# Tuning a minibinder against a Barnesiella DNA alkylation repair enzyme

The target is a DNA alkylation repair enzyme from Barnesiella, or possibly one domain of it: MGSDELKAFLTALSGRDMKIRIAEFLQQKDCIAEAMDIAVGESGSEAFRAAWGISAIYETNRLCFLRYKDKFVSDFCRVNHHGVRREYGRIMLSMLKHKEYIPDRHSAENLAEIVCSWSIDPKITISEKVWTFSILKFLSRWVEWGEDMLQQLEALCETDMSPGMRALMRRLRK

The starting design is a 63-residue minibinder: SIERIFRDFARNVYWLFKFAVLEYEATGDLEKVLKLFEKSVRDIIKRKKELGRKLGVSVDGYF

Predicted complex (target, then binder):
């Protein structure tokens, strides 16, 4: 399927169950890789809608998603859209925890750098912080500067005690 | 190695500085931001000194 045709689908879609309907379309048309290119390469609604579909494929058809694991990992550093970062961060953390992705030390250090770079964006959302801090915590046993960073981030975040931040702090302290 | 300890320290300070800038842009409270940054850097220095002593490579004189 051509890139323009897929973008048109993603921008025109409306109504209920969008994530599932996008996921079904991507699998049916065999255009998951093209949707990943849209998720990292575009800045409009088509980018985060592509990420919604990719995320739904991860949740509902894990084996299908994992065929694209290497592309997902290599694309991760190029994600700019905040909605895409939220979905990709959630998938990355899950892949790490389930050992679907096992980085070597160099890759783990690079991933820690990436999530730190996401954390300095002034428009970062609480949901993005959940995934970025959790990824950094997961990596900290191999990325020693990451543990030191987390301890300081927790101290800095104590002044922001919104419900989402309280939930995040409880999660990081476990 | 001494080189690894300094590389990790540099990474920590780099990201802590970036967070300090973000916090200053959000609050405008330079005094508070600088105090938190200074405390964070001192805490990391302490931990790097402890790591150096554990590994038999004293870094105390460099900080």

The site is mostly helical. It combines nonpolar residues (I120, W145, M149, L156) with acidic ones (E113, E144, E147, D148) and the polar Q152, and two binder helices face it. Below, residues numbered above 100 belong to the target and the rest to the binder.

None of these binders has been made or tested; all structures and binding effects are predictions. Each mutant is built from, and compared with, the best design so far, called the incumbent.

1. What impact does L16Y have on binding strength? Predicted strength decreases. On the binder's first helix, L16 rests against the target's M149 and Q152. Tyrosine may be too bulky for that space, but the mutant cannot be placed reliably, so its contacts are unknown. L16 stays.

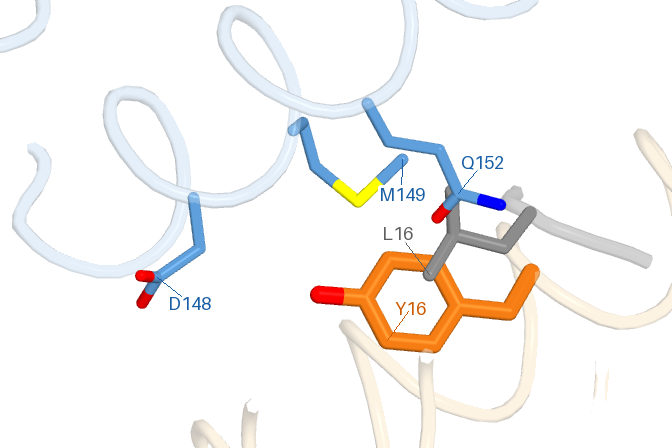
L16Y is shown with the old side chain in gray, the new one in orange, and target residues D148, M149 and Q152 in blue. Only one of the repeated predictions is pictured each time, with dashes for its possible hydrogen bonds; a bond that most other predictions lack is treated as absent in the text.

2. What consequence does R11Y have for binding? Binding is predicted to become weaker. R11, also on the first helix, lies against the target's W145 and forms a salt bridge with E113. No dependable pose emerges for the mutant, but tyrosine lacks the charge for that bridge, which is a likely cost. R11 stays.

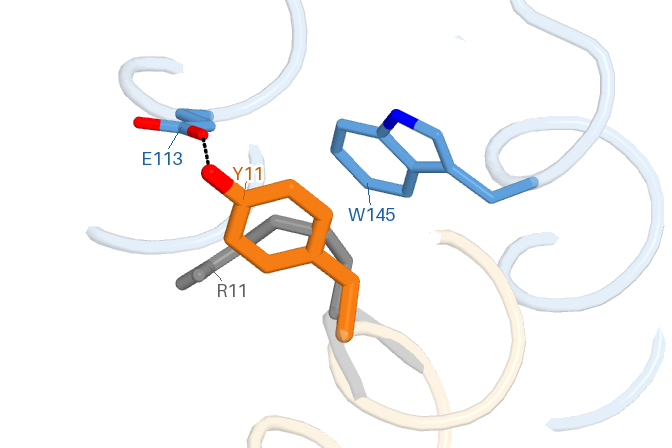
R11Y is shown with target residues E113 and W145.

3. Does the F19V mutant outperform the incumbent? No, they are predicted to perform alike. From the first helix, F19 touches the target's S119, I120, M149 and L153. The smaller valine reaches only I120, while the binder's I44 gains contact with D148. The phenyl ring's extra contacts apparently add little, but without a gain the incumbent stands.

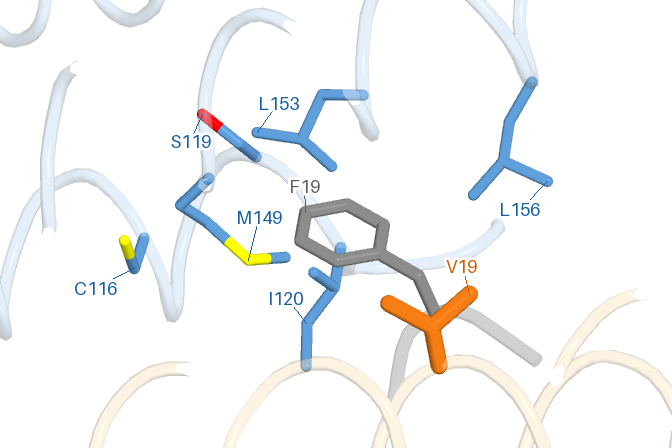
F19V is shown with target residues including S119, I120, M149 and L153.

4. Do R4E and K48F together raise binding? They don't; they lower predicted binding. On the first helix, R4 pairs with the target's E109, though it sits near the like-charged R105. On the second, K48 pairs with D148. Both changes remove a positive charge facing an acid, but the mutant's placement is uncertain and neither can be blamed alone. Both are dropped.

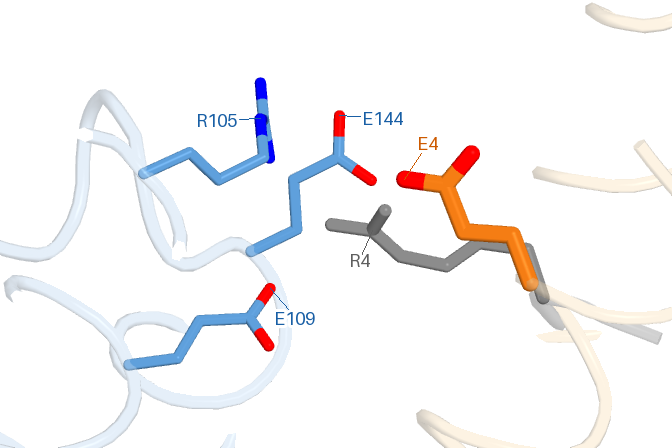
R4E is shown with target residues R105, E109 and E144, with the mutant laid onto the earlier design's pose.

5. How does N12W affect binding strength? Computed strength decreases. N12, on the first helix, nestles against the target's W145 and hydrogen-bonds to its backbone. A large indole probably cannot reproduce that close polar fit, although there is no trustworthy pose to confirm this. N12 stays.

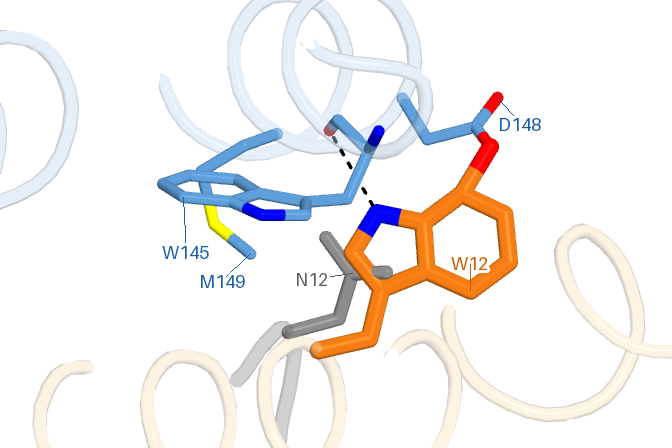
N12W is shown with target residues W145, D148 and M149.

6. What does F19Y do to binding? Predicted binding becomes much stronger. Tyrosine keeps the target's I120 and exchanges S119, M149 and L153 for L156. Elsewhere, the binder's R4 gains a salt bridge with E144, A26 meets P122 and D43 meets Q152, while N12 and K18 stop packing against W145 and I120, respectively. The hydroxyl may favor a different seating of the ring, with the binder adjusting around it. This mutant becomes the incumbent.

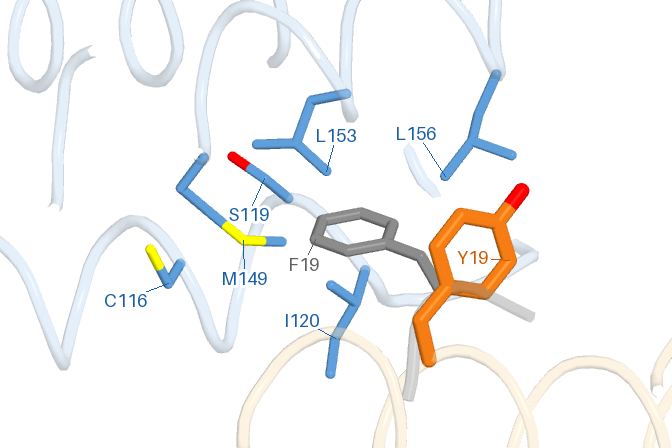
F19Y is shown with target residues including I120, M149, L153 and L156.

7. Does the W15M mutant bind more tightly than the incumbent? No, it is predicted to bind far less tightly. W15, on the first helix, hydrogen-bonds to the target's E113 and lies against it and C116, S117, I120, W145 and M149. Methionine retains only C116, S117 and M149, suggesting a poorer fit. New links from the binder's R11 to E109 and K18 to S117 evidently do not compensate. W15 stays.

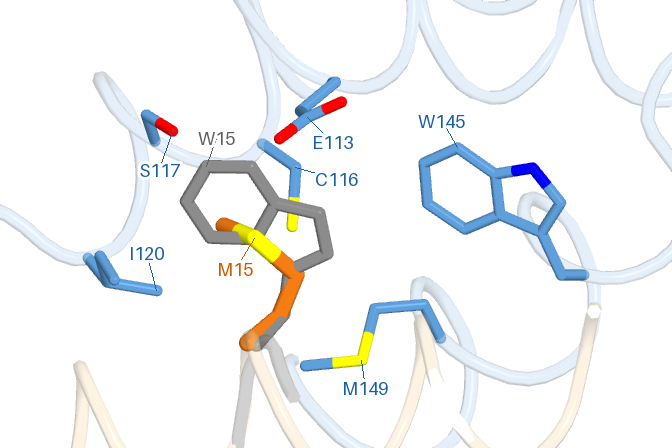
W15M is shown with target residues E113, C116, S117, I120, W145 and M149.

8. Does W15L raise binding? It doesn't; it sharply lowers predicted binding. Leucine is nonpolar, but its shape may suit the surface around the target's W145 and M149 poorly. The mutant has no reliable pose, so this remains an inference. W15 stays again.

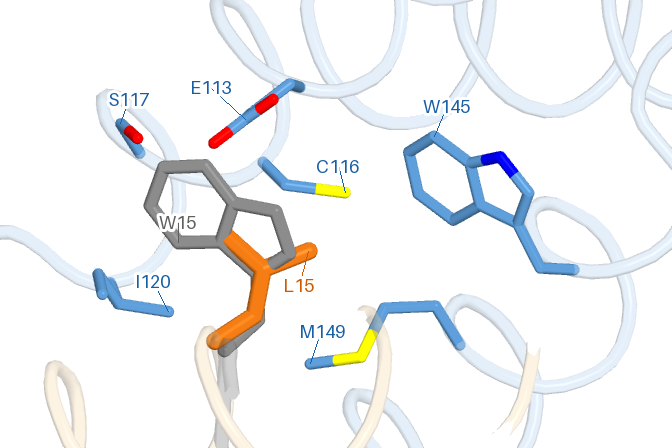
W15L is shown with target residues E113, C116, S117, I120, W145 and M149.

9. What is the impact of L51R on binding strength? Modelled strength increases. L51, on the second helix, makes no lasting contact with the target, whereas arginine forms a salt bridge with D148. A long, positive side chain plausibly suits this acidic patch, even though the binder's A26, D43 and R47 lose some packing. L51R joins F19Y in the incumbent.

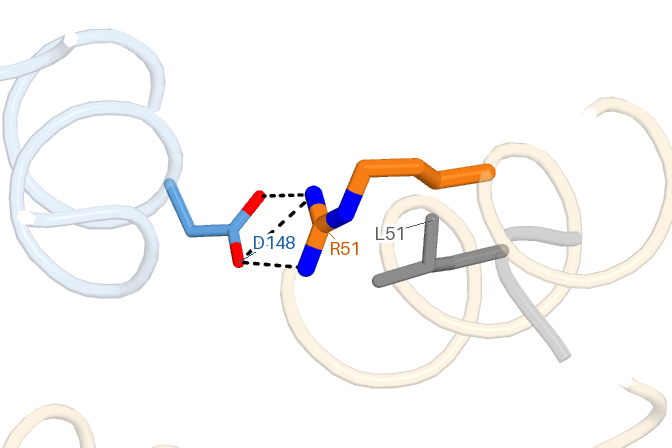
L51R is shown with target residue D148.

10. What consequence does D43K have for binding? Essentially none is predicted. On the second helix, D43 only grazes the target's Q152, while lysine packs against it. The binder's R47 gains a salt bridge with D148 but loses its hydrogen bond to Q152, and R7 loses its bridge with E109. These and other shifts may cancel out. D43K is not kept.

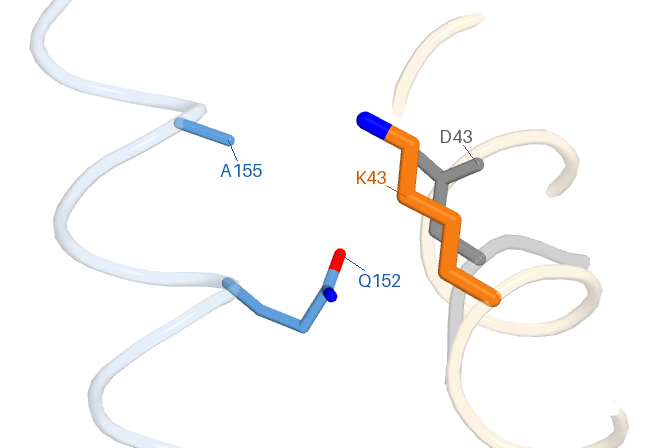
D43K is shown with target residues Q152 and A155.

11. Does the R51K mutant outperform the incumbent? No, it is predicted to underperform. Lysine keeps the bridge with the target's D148 and adds one with E147, while the binder's R7 loses E109 and A26 regains P122. These contacts do not readily explain the decline, though arginine's broader charged group may engage the acids better. R51 stays.

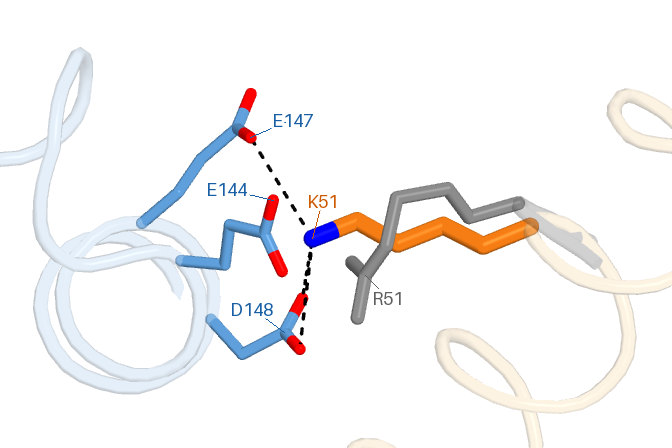
R51K is shown with target residues E144, E147 and D148.

12. Does R51G raise binding? It doesn't; expected binding falls steeply. The salt bridge with the target's D148 disappears, and glycine offers no steady contact in its place. Glycine also tends to destabilize helices, which may add to the loss. The incumbent stands.

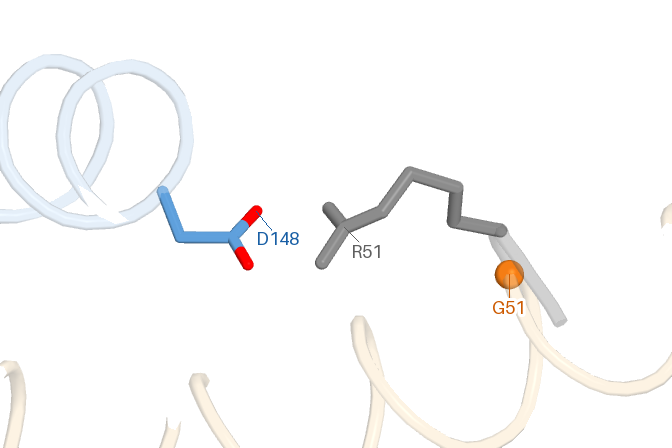
R51G is shown with target residue D148.

13. Does the K48R mutant bind more tightly than the incumbent? No, it is computed to bind far less tightly. Both side chains form a salt bridge with the target's D148, and the only contact lost is between the binder's I44 and that same aspartate. The contacts leave so large a drop mostly unexplained, but preserving charge is evidently not enough. K48 stays.

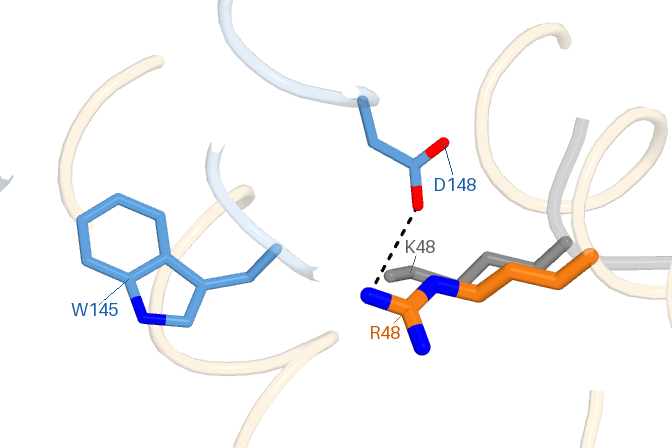
K48R is shown with target residues W145 and D148.

14. How does W15I affect binding strength? Predicted strength is about the same. Isoleucine touches the target's C116, W145 and M149 but gives up E113, S117 and I120. Among other shifts, the binder's N12 gains contact with M149. Neither tryptophan's size nor its hydrogen bond therefore seems indispensable. Isoleucine keeps the W145 contact that methionine loses, which may matter, but this mutant also carries R51, unlike the methionine and leucine mutants. W15 is retained.

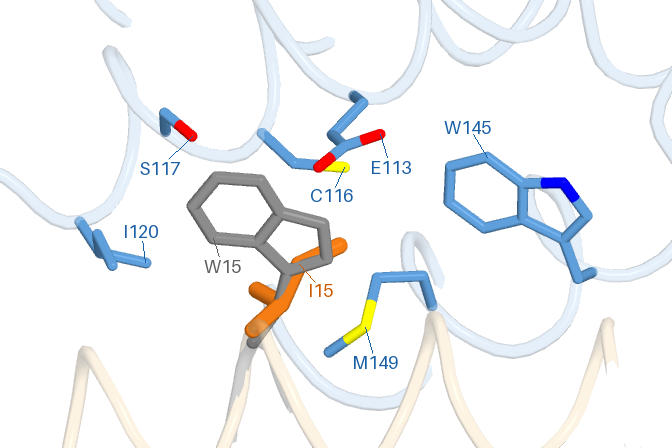
W15I is shown with target residues E113, C116, S117, I120, W145 and M149.

15. What do L36Q and D43A together do to binding? Binding is predicted to become stronger. On the second helix, Q36 rests against the target's L156 as leucine does, and A43, like aspartate, only brushes Q152. The binder's R47 gains a salt bridge with D148 and R51 gains one with E144, while S40 loses Q152 and R7 loses E109. Removing a negative charge near R47 may free it to engage the target, but neither change can be credited alone. Both enter the incumbent.

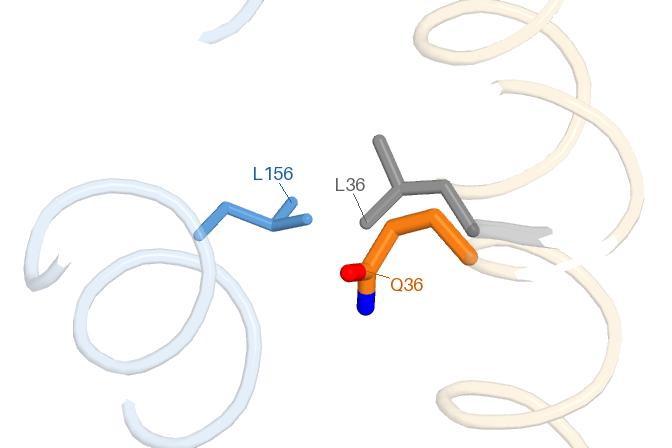
L36Q is shown with target residue L156.

16. Does the E50K mutant outperform the incumbent? No, their predicted binding is alike. Neither glutamate nor lysine at this second-helix position holds a contact with the target, which probably explains why reversing the charge matters so little. E50 stays.

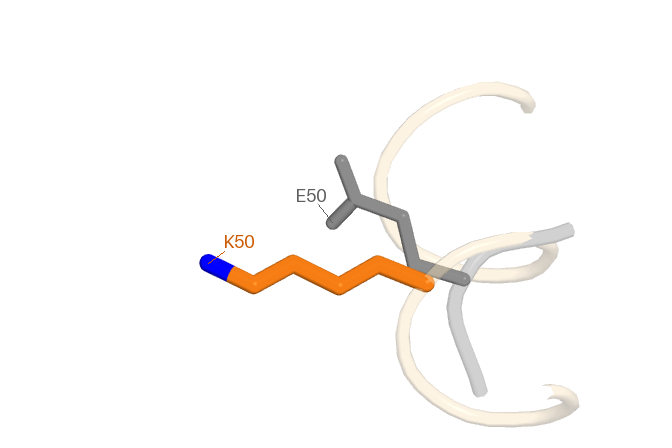
E50K is shown with no target residue close enough to be drawn.

The best design carries F19Y, L36Q, D43A and L51R, and is predicted to bind far better than the start: SIERIFRDFARNVYWLFKYAVLEYEATGDLEKVLKQFEKSVRAIIKRKKERGRKLGVSVDGYF

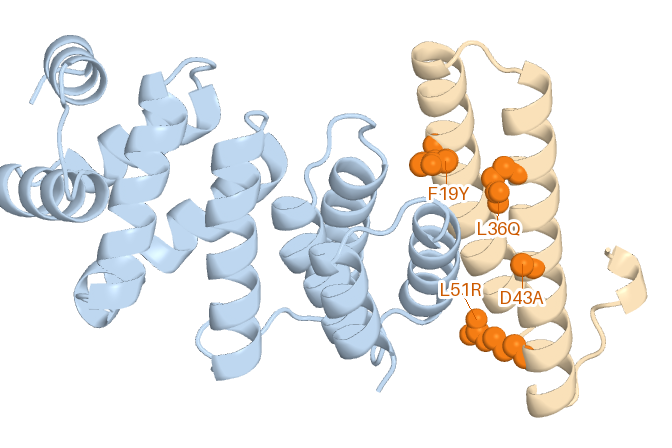
The final complex is shown with the target in pale blue, the binder in pale orange, and side chains that differ from the start as orange spheres.

On the binder's first helix, the predictions favor a largely nonpolar face: W15 across the target's surface around C116, W145 and M149, L16 against M149 and Q152, and Y19 between I120 and L156. Isoleucine is tolerated at position 15, at least alongside R51. Next to this face, they favor a positive R11 opposite E113 and a compact, polar N12 at the backbone of W145.

On the second helix, they favor positive side chains facing the target's acids, with R47 and K48 at D148 and R51 reaching E144. The particular side chain matters, with lysine preferred at 48 and arginine at 51. Q36 and A43 are favored as a pair.

The predictions argue against large aromatics at binder positions 11, 12 and 16, methionine or leucine at 15, glycine at 51, and the combination of R4E with K48F.